# Design review: a minibinder against a Rhodospirillales ribbon-helix-helix domain-containing protein

Target sequence: MSGHAGQVMQIRNVKINGRRTSIRLEPTLWDAIEDICRREGLGLDDLCNRVAAERPASNFTSSLRCWVVDYYRGTLAAA

Starting binder: MSDIKKIIKSFLKGDASEEQVAIVEKIYERIVKKNPGLSEEKAEIVGKILVLTVLQYKYDKEENGEPESLEALEAILEEAAAEIQAILEAAS

A model of the two together, with the target as the first chain:
Amino acid sequence: MSGHAGQVMQIRNVKINGRRTSIRLEPTLWDAIEDICRREGLGLDDLCNRVAAERPASNFTSSLRCWVVDYYRGTLAAA
Amino acid sequence: MSDIKKIIKSFLKGDASEEQVAIVEKIYERIVKKNPGLSEEKAEIVGKILVLTVLQYKYDKEENGEPESLEALEAILEEAAAEIQAILEAAS
Repeated sequence: MSGHAGQVMQIRNVKINGRRTSIRLEPTLWDAIEDICRREGLGLDDLCNRVAAERPASNFTSSLRCWVVDYYRGTLAAA
Repeated sequence: MSDIKKIIKSFLKGDASEEQVAIVEKIYERIVKKNPGLSEEKAEIVGKILVLTVLQYKYDKEENGEPESLEALEAILEEAAAEIQAILEAAS
């Protein structure tokens, strides 16, 4: 069994609507999120609050993953 | 070419099977072939969308304790590819 059977998940703490939330994602997702933050001029907390507002759901991590994909679809359309 | 290799390497780190990687590569190559002149930036974005789609699929299966299926994954990627193609055609 390989210790690299999957990506090492990374946890970051963010504040969403005044509440601390721990987000666990693959490095690939964090790279995408950092790219989006850079493109939009947003901090991580601000981006996560936008996601929570646009995609209210009980599973924020799933909302965030979907939002990231939709973001790149929009980027593809605008270019 | 380096961007395609980075995407494949991410899949290997993301525990993607050889069969899953092959599906992504097939779909990616089809999109690039159908859109000659696709910029390097757009090609990278297309690759990101496909990779992130696979990661979402695997995340959903893990969250629900459900087994993965190559057939279900391919169907999801075909839907993503159709949406990508529609976006590229509308922008041209």

All structures and binding effects here were computed rather than measured.

## L52→F and E83→F

The L52→F/E83→F mutant was predicted to bind about as well as the starting design. On helix 3, F52 kept leucine's contacts with target L29 and Y72 and added T28, A32 and V68. On helix 4, F83 still touched target R73 but lost the salt bridge. A gain may have offset a loss, or neither mattered much.

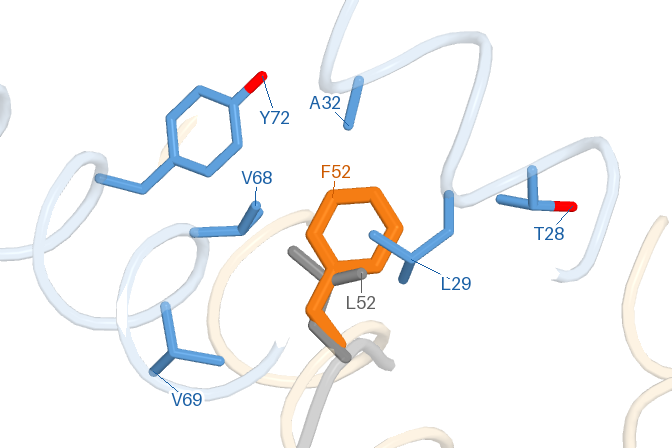
L52→F near target L29, A32 and Y72, with the old side chain gray, the new one orange and target residues blue. Dashes in these pictures mark polar contacts in a single prediction; only those that persist from model to model count as bonds in the text.

## L55→H and I87→W

In the L55→H/I87→W mutant, the modelled interaction was greatly weakened. L55 on helix 3 had lain against target E26, T28 and L29; the more polar histidine reached only T28. On helix 4, W87 kept target R73 and A77 but lost L76. Either loss of nonpolar packing could have contributed.

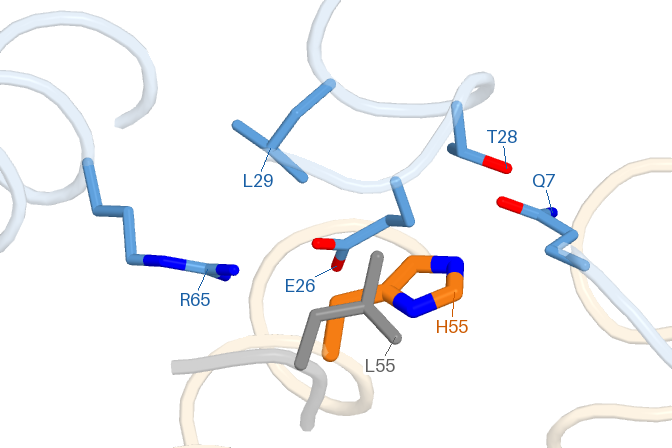
L55→H near target E26, T28 and L29.

## K42→H and V46→I

K42→H with V46→I was computed to be indistinguishable from the current lead, still the starting design. Both helix 3 positions kept their partners: target L76 and A79 for H42, and L76 for I46. Position 42 apparently did not need a full positive charge.

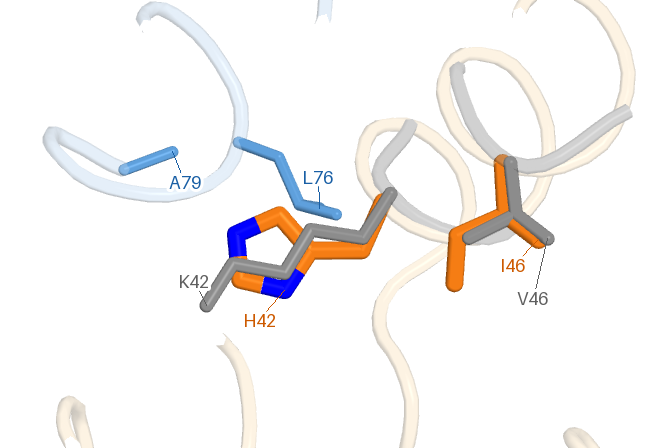
K42→H and V46→I near target L76 and A79.

## E63→V and L88→K

With E63→V and L88→K, affinity was expected to hold steady. E63 on helix 3 had only grazed target N59, and valine made no lasting contact. On helix 4, K88 leaned on target L76 as leucine had, plausibly through its methylenes. New hydrogen bonds from binder K42 to the target backbone at L76 and A78 brought no net benefit.

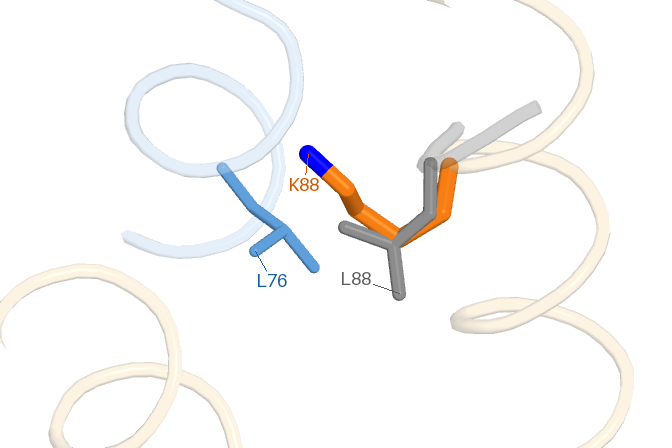
L88→K near target L76.

## K42→R and Y59→M

K42→R with Y59→M was a predicted wash. R42 hydrogen-bonded to the backbone of target L76 but left A79. Binder Y59, on helix 3, had hydrogen-bonded to target N59 and rested on T61, S62 and R65; methionine kept only R65 and found M9. The tyrosine's hydrogen bond thus seemed replaceable.

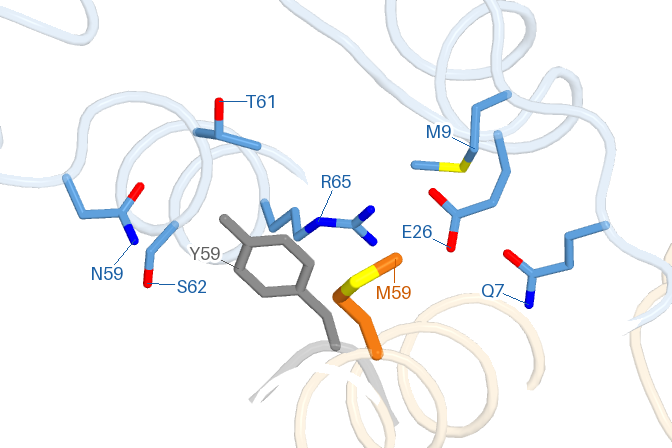
Y59→M near target M9, N59, S62 and R65.

## I49→F and A91→F

I49→F and A91→F yielded a looser binder in the model. On helix 3, F49 kept target R73 but traded Y72 for V69, while F91 settled against target A77, which alanine had only brushed. Binder L55 and Q56 gained hydrogen bonds to target R65, and binder Y59 lost target T61. The added bulk may have shifted helix 3.

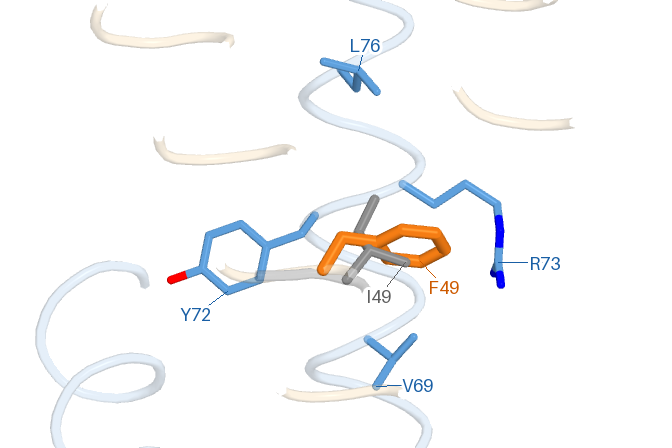
I49→F near target V69, Y72 and R73.

## G14→D and I45→L

The G14→D/I45→L mutant was predicted to bind better and became the current lead. Loop residue G14 had skimmed target G6 and Q7, whereas aspartate rested against Q7. On helix 3, L45 kept isoleucine's partners, target Y72, T75 and L76. The loop contact or a better-fitting leucine could have helped; the two were not tested apart.

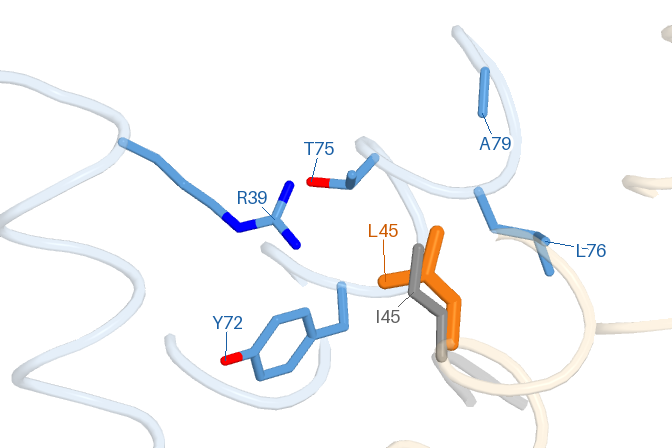
I45→L near target Y72, T75 and L76.

## I49→V and I87→Y

With I49→V and I87→Y, the computed interaction was sharply weakened. The shorter V49 held target Y72 and R73 but no longer reached L76, and Y87 kept A77 while losing R73 and L76. Binder L88 also left target L76, suggesting that the hydrophobic cluster around that leucine had loosened.

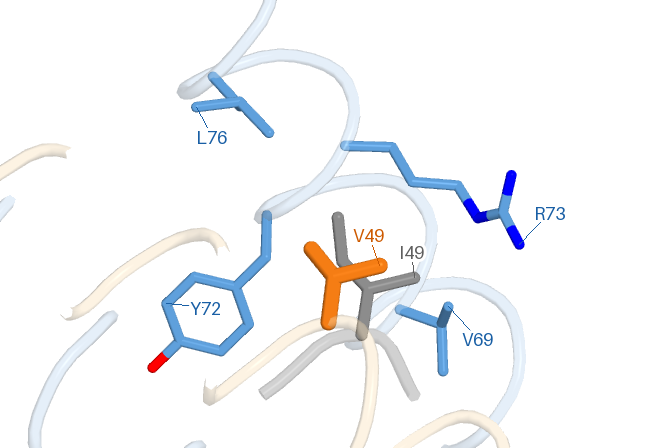
I49→V near target Y72, R73 and L76.

## E83→D and L88→W

E83→D with L88→W was modelled as looser than the current lead. The shorter D83 hardly reached target R73 and lost the salt bridge. W88 stayed on target L76, but binder I87 came off it. Since E83→F had lost the bridge without a net penalty, crowding by tryptophan was a plausible cause.

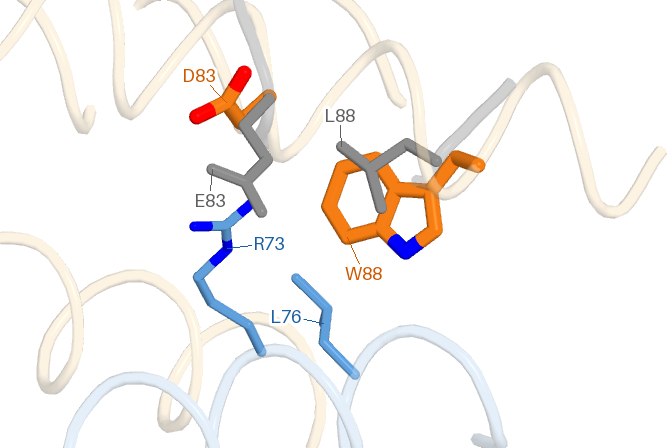
E83→D and L88→W near target R73 and L76.

## E83→D and I84→Y

With E83→D and I84→Y, affinity was expected to fall steeply. This time D83 kept the salt bridge to target R73, and Y84 on helix 4 pressed against target L76, which isoleucine had only grazed. Binder F11 also gained a backbone hydrogen bond to target T28. These contacts did not explain the drop.

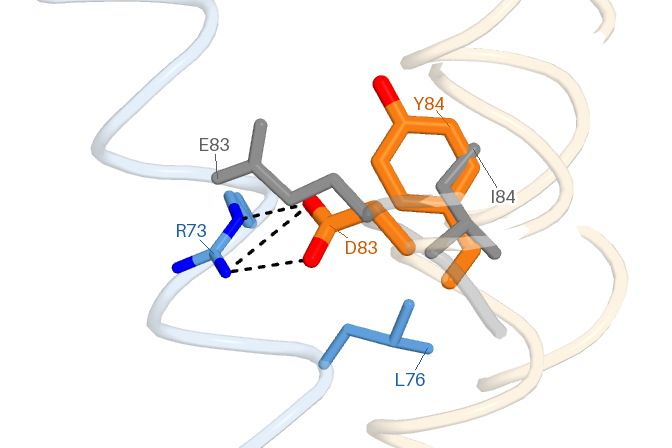
E83→D and I84→Y near target R73 and L76.

## F11→G and Q56→M

F11→G with Q56→M was a predicted improvement and became the current lead, retaining D14 and L45. F11 on helix 1 had made no lasting contact, whereas the G11 backbone hydrogen-bonded to target T28. On helix 3, M56 kept target R65 and added C66, a suitable partner for a nonpolar chain. Binder K13 and D15 gained contacts with target Q7 and G6, respectively. Neither edit could be credited alone.

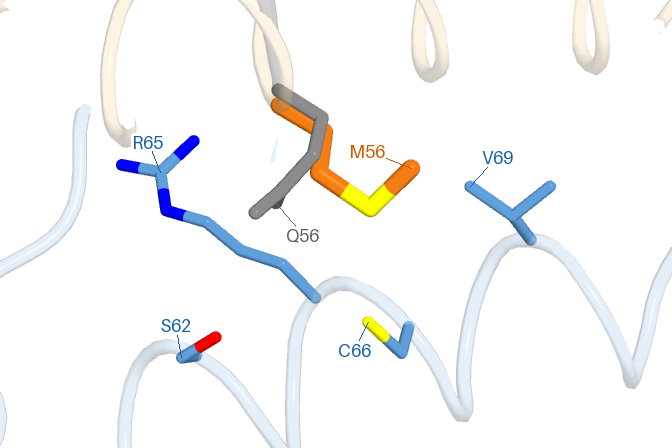
Q56→M near target R65 and C66.

## Y59→W and I87→W

Y59→W and I87→W yielded a weaker predicted binder. W59 kept target S62 and R65 but lost T61 and the hydrogen bond to target N59. W87 retained target R73, L76 and A77, yet binder L52, L55 and L88 lost target A32, E26 and L76, respectively. The large rings may have disturbed neighboring packing.

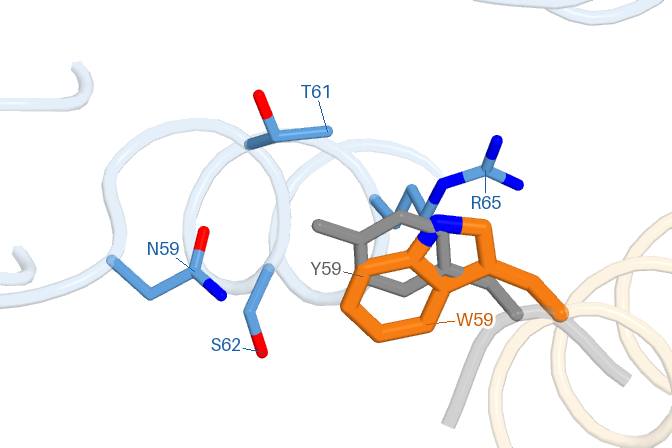
Y59→W near target N59, T61, S62 and R65.

## K42→S and L88→I

The K42→S/L88→I mutant was predicted to bind about as well as the current lead. S42 only brushed target L76 and A79, I88 only brushed L76, and binder I84 lost that residue too. These contacts therefore looked peripheral.

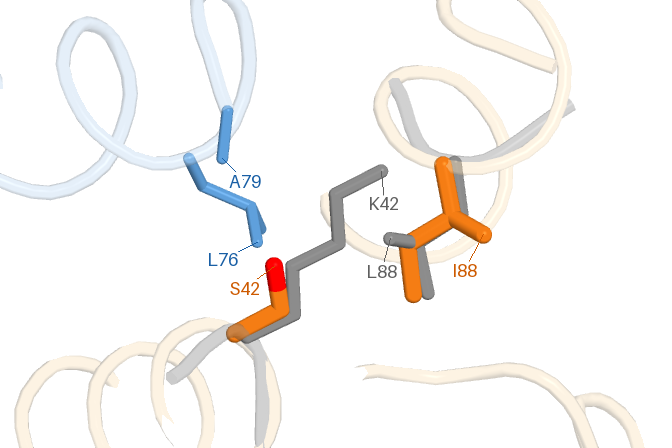
K42→S and L88→I near target L76 and A79.

## L52→F and I87→D

In the L52→F/I87→D mutant, the modelled interaction was weakened. F52 added target T28 and V68 to leucine's contacts. D87 kept isoleucine's partners and formed a salt bridge with target R73, but placed a charge beside nonpolar L76 and A77. Because F52 had been tolerated earlier, aspartate was the likelier culprit.

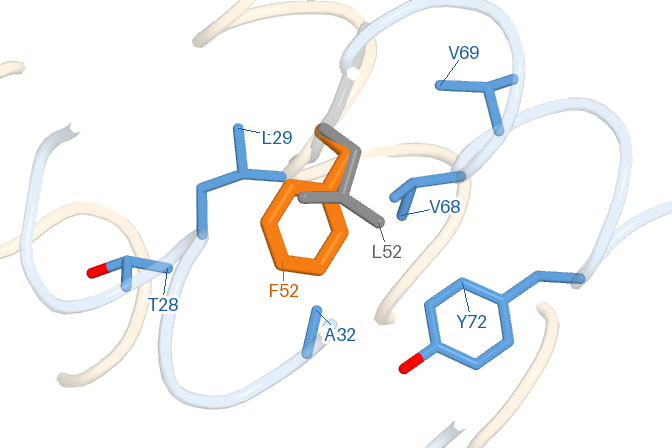
L52→F near target T28, L29, A32, V68 and Y72.

## D14→S and M56→L

D14→S with M56→L was computed to be on a par with the current lead. S14 kept the contact aspartate now made with target G6 and hydrogen-bonded to the Q7 backbone, so the charge seemed unnecessary. L56 matched methionine against target R65 and C66.

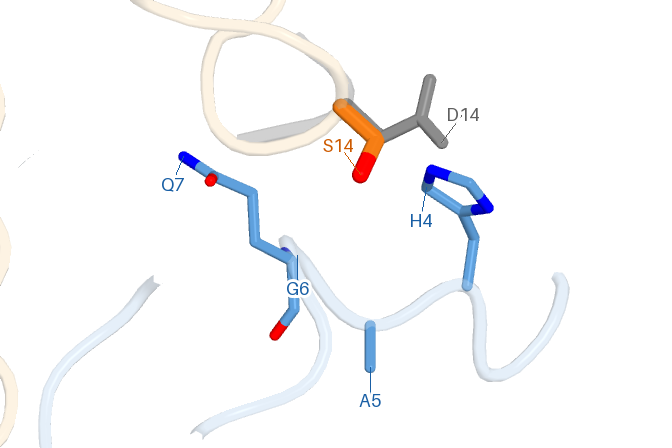
D14→S near target G6 and Q7.

## D15→N and M56→L

With D15→N and M56→L, affinity was expected to stay level. Loop residue D15 had touched target G6 and hydrogen-bonded to Q7, but sat near the like charge of target E26. N15 only skimmed Q7 and E26, so relief from repulsion may have balanced the lost bonds. L56 again met target R65 and C66.

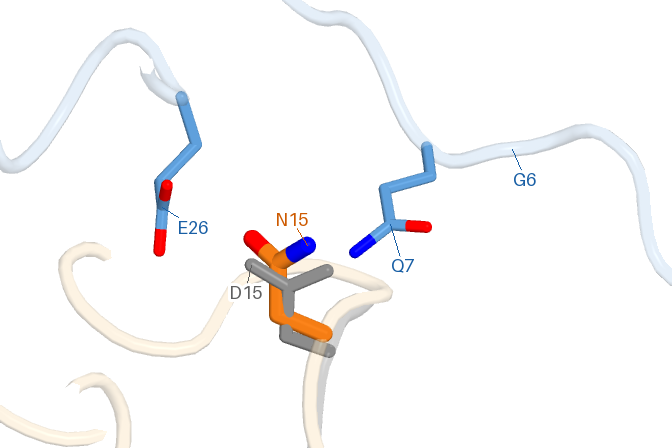
D15→N near target G6, Q7 and E26.

## K48→P and L55→I

K48→P with L55→I was a predicted impairment. P48 still touched target Y72, and I55 kept target E26, T28 and L29, though binder K13 and D15 loosened their hold on target Q7. Proline lacks a backbone NH and may have distorted helix 3, but the branched isoleucine could also have fitted less well.

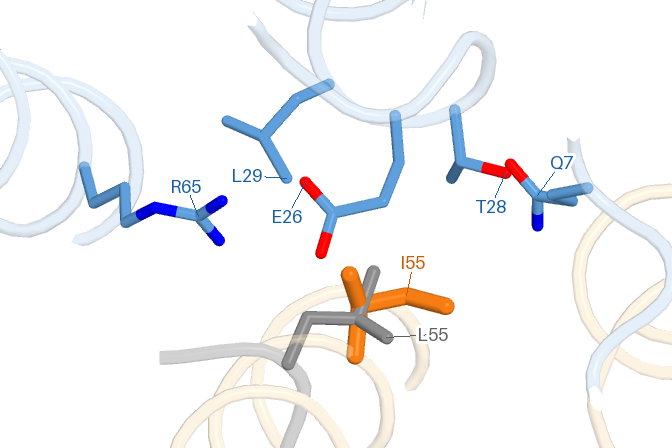
L55→I near target E26, T28 and L29.

## I7→A and M56→L

I7→A and M56→L yielded a binder modelled as equivalent to the current lead. Position 7 on helix 1 made no lasting target contact with either side chain, and L56 kept target R65 and C66. Binder D15 lost target G6 without apparent cost.

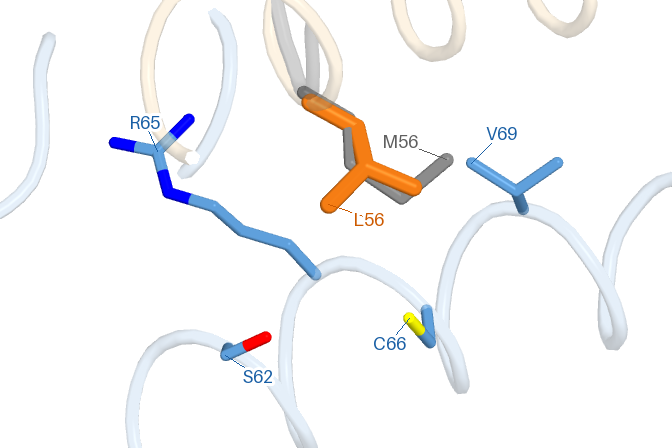
M56→L near target R65 and C66.

## The final design

The best design carried F11→G, G14→D, I45→L and Q56→M. It was predicted to bind better than the start, and its modelled interface was a confident one.

Final binder: MSDIKKIIKSGLKDDASEEQVAIVEKIYERIVKKNPGLSEEKAELVGKILVLTVLMYKYDKEENGEPESLEALEAILEEAAAEIQAILEAAS

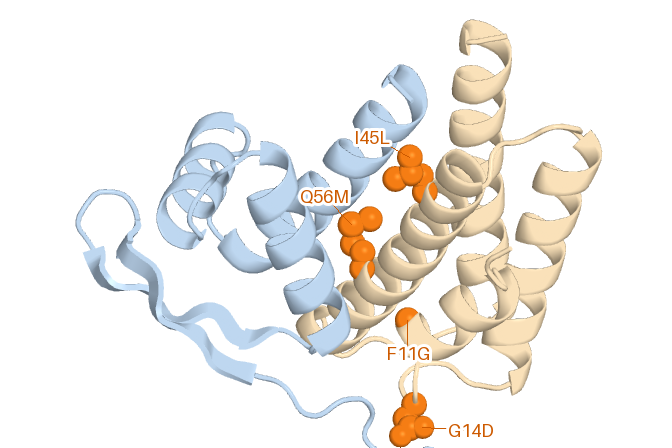
The final complex, with the target pale blue, the binder pale orange and side chains that differ from the start as orange spheres.

## What this target wants

The predictions favored medium-sized nonpolar side chains along binder helix 3: L45 and I49 against target Y72 and L76, L52 and L55 around target L29, and methionine or leucine at 56 against target R65 and C66. Phenylalanine was tolerated at 52, and tyrosine or methionine at 59. On helix 4, they favored keeping I87 against target R73, L76 and A77; every mutant replacing it fared worse, though each carried a second edit.

Glycine at binder position 11 and aspartate or serine at 14 suited the region near target T28, G6 and Q7. Position 42 was permissive, and the salt bridge from binder E83 to target R73 appeared dispensable.

The predictions argued against aromatics at binder positions 84, 87 and 88, a charge at 87, proline at 48 and changes at 49 or 55, all judged from paired edits. Extra contacts or hydrogen bonds alone did not reliably raise predicted affinity.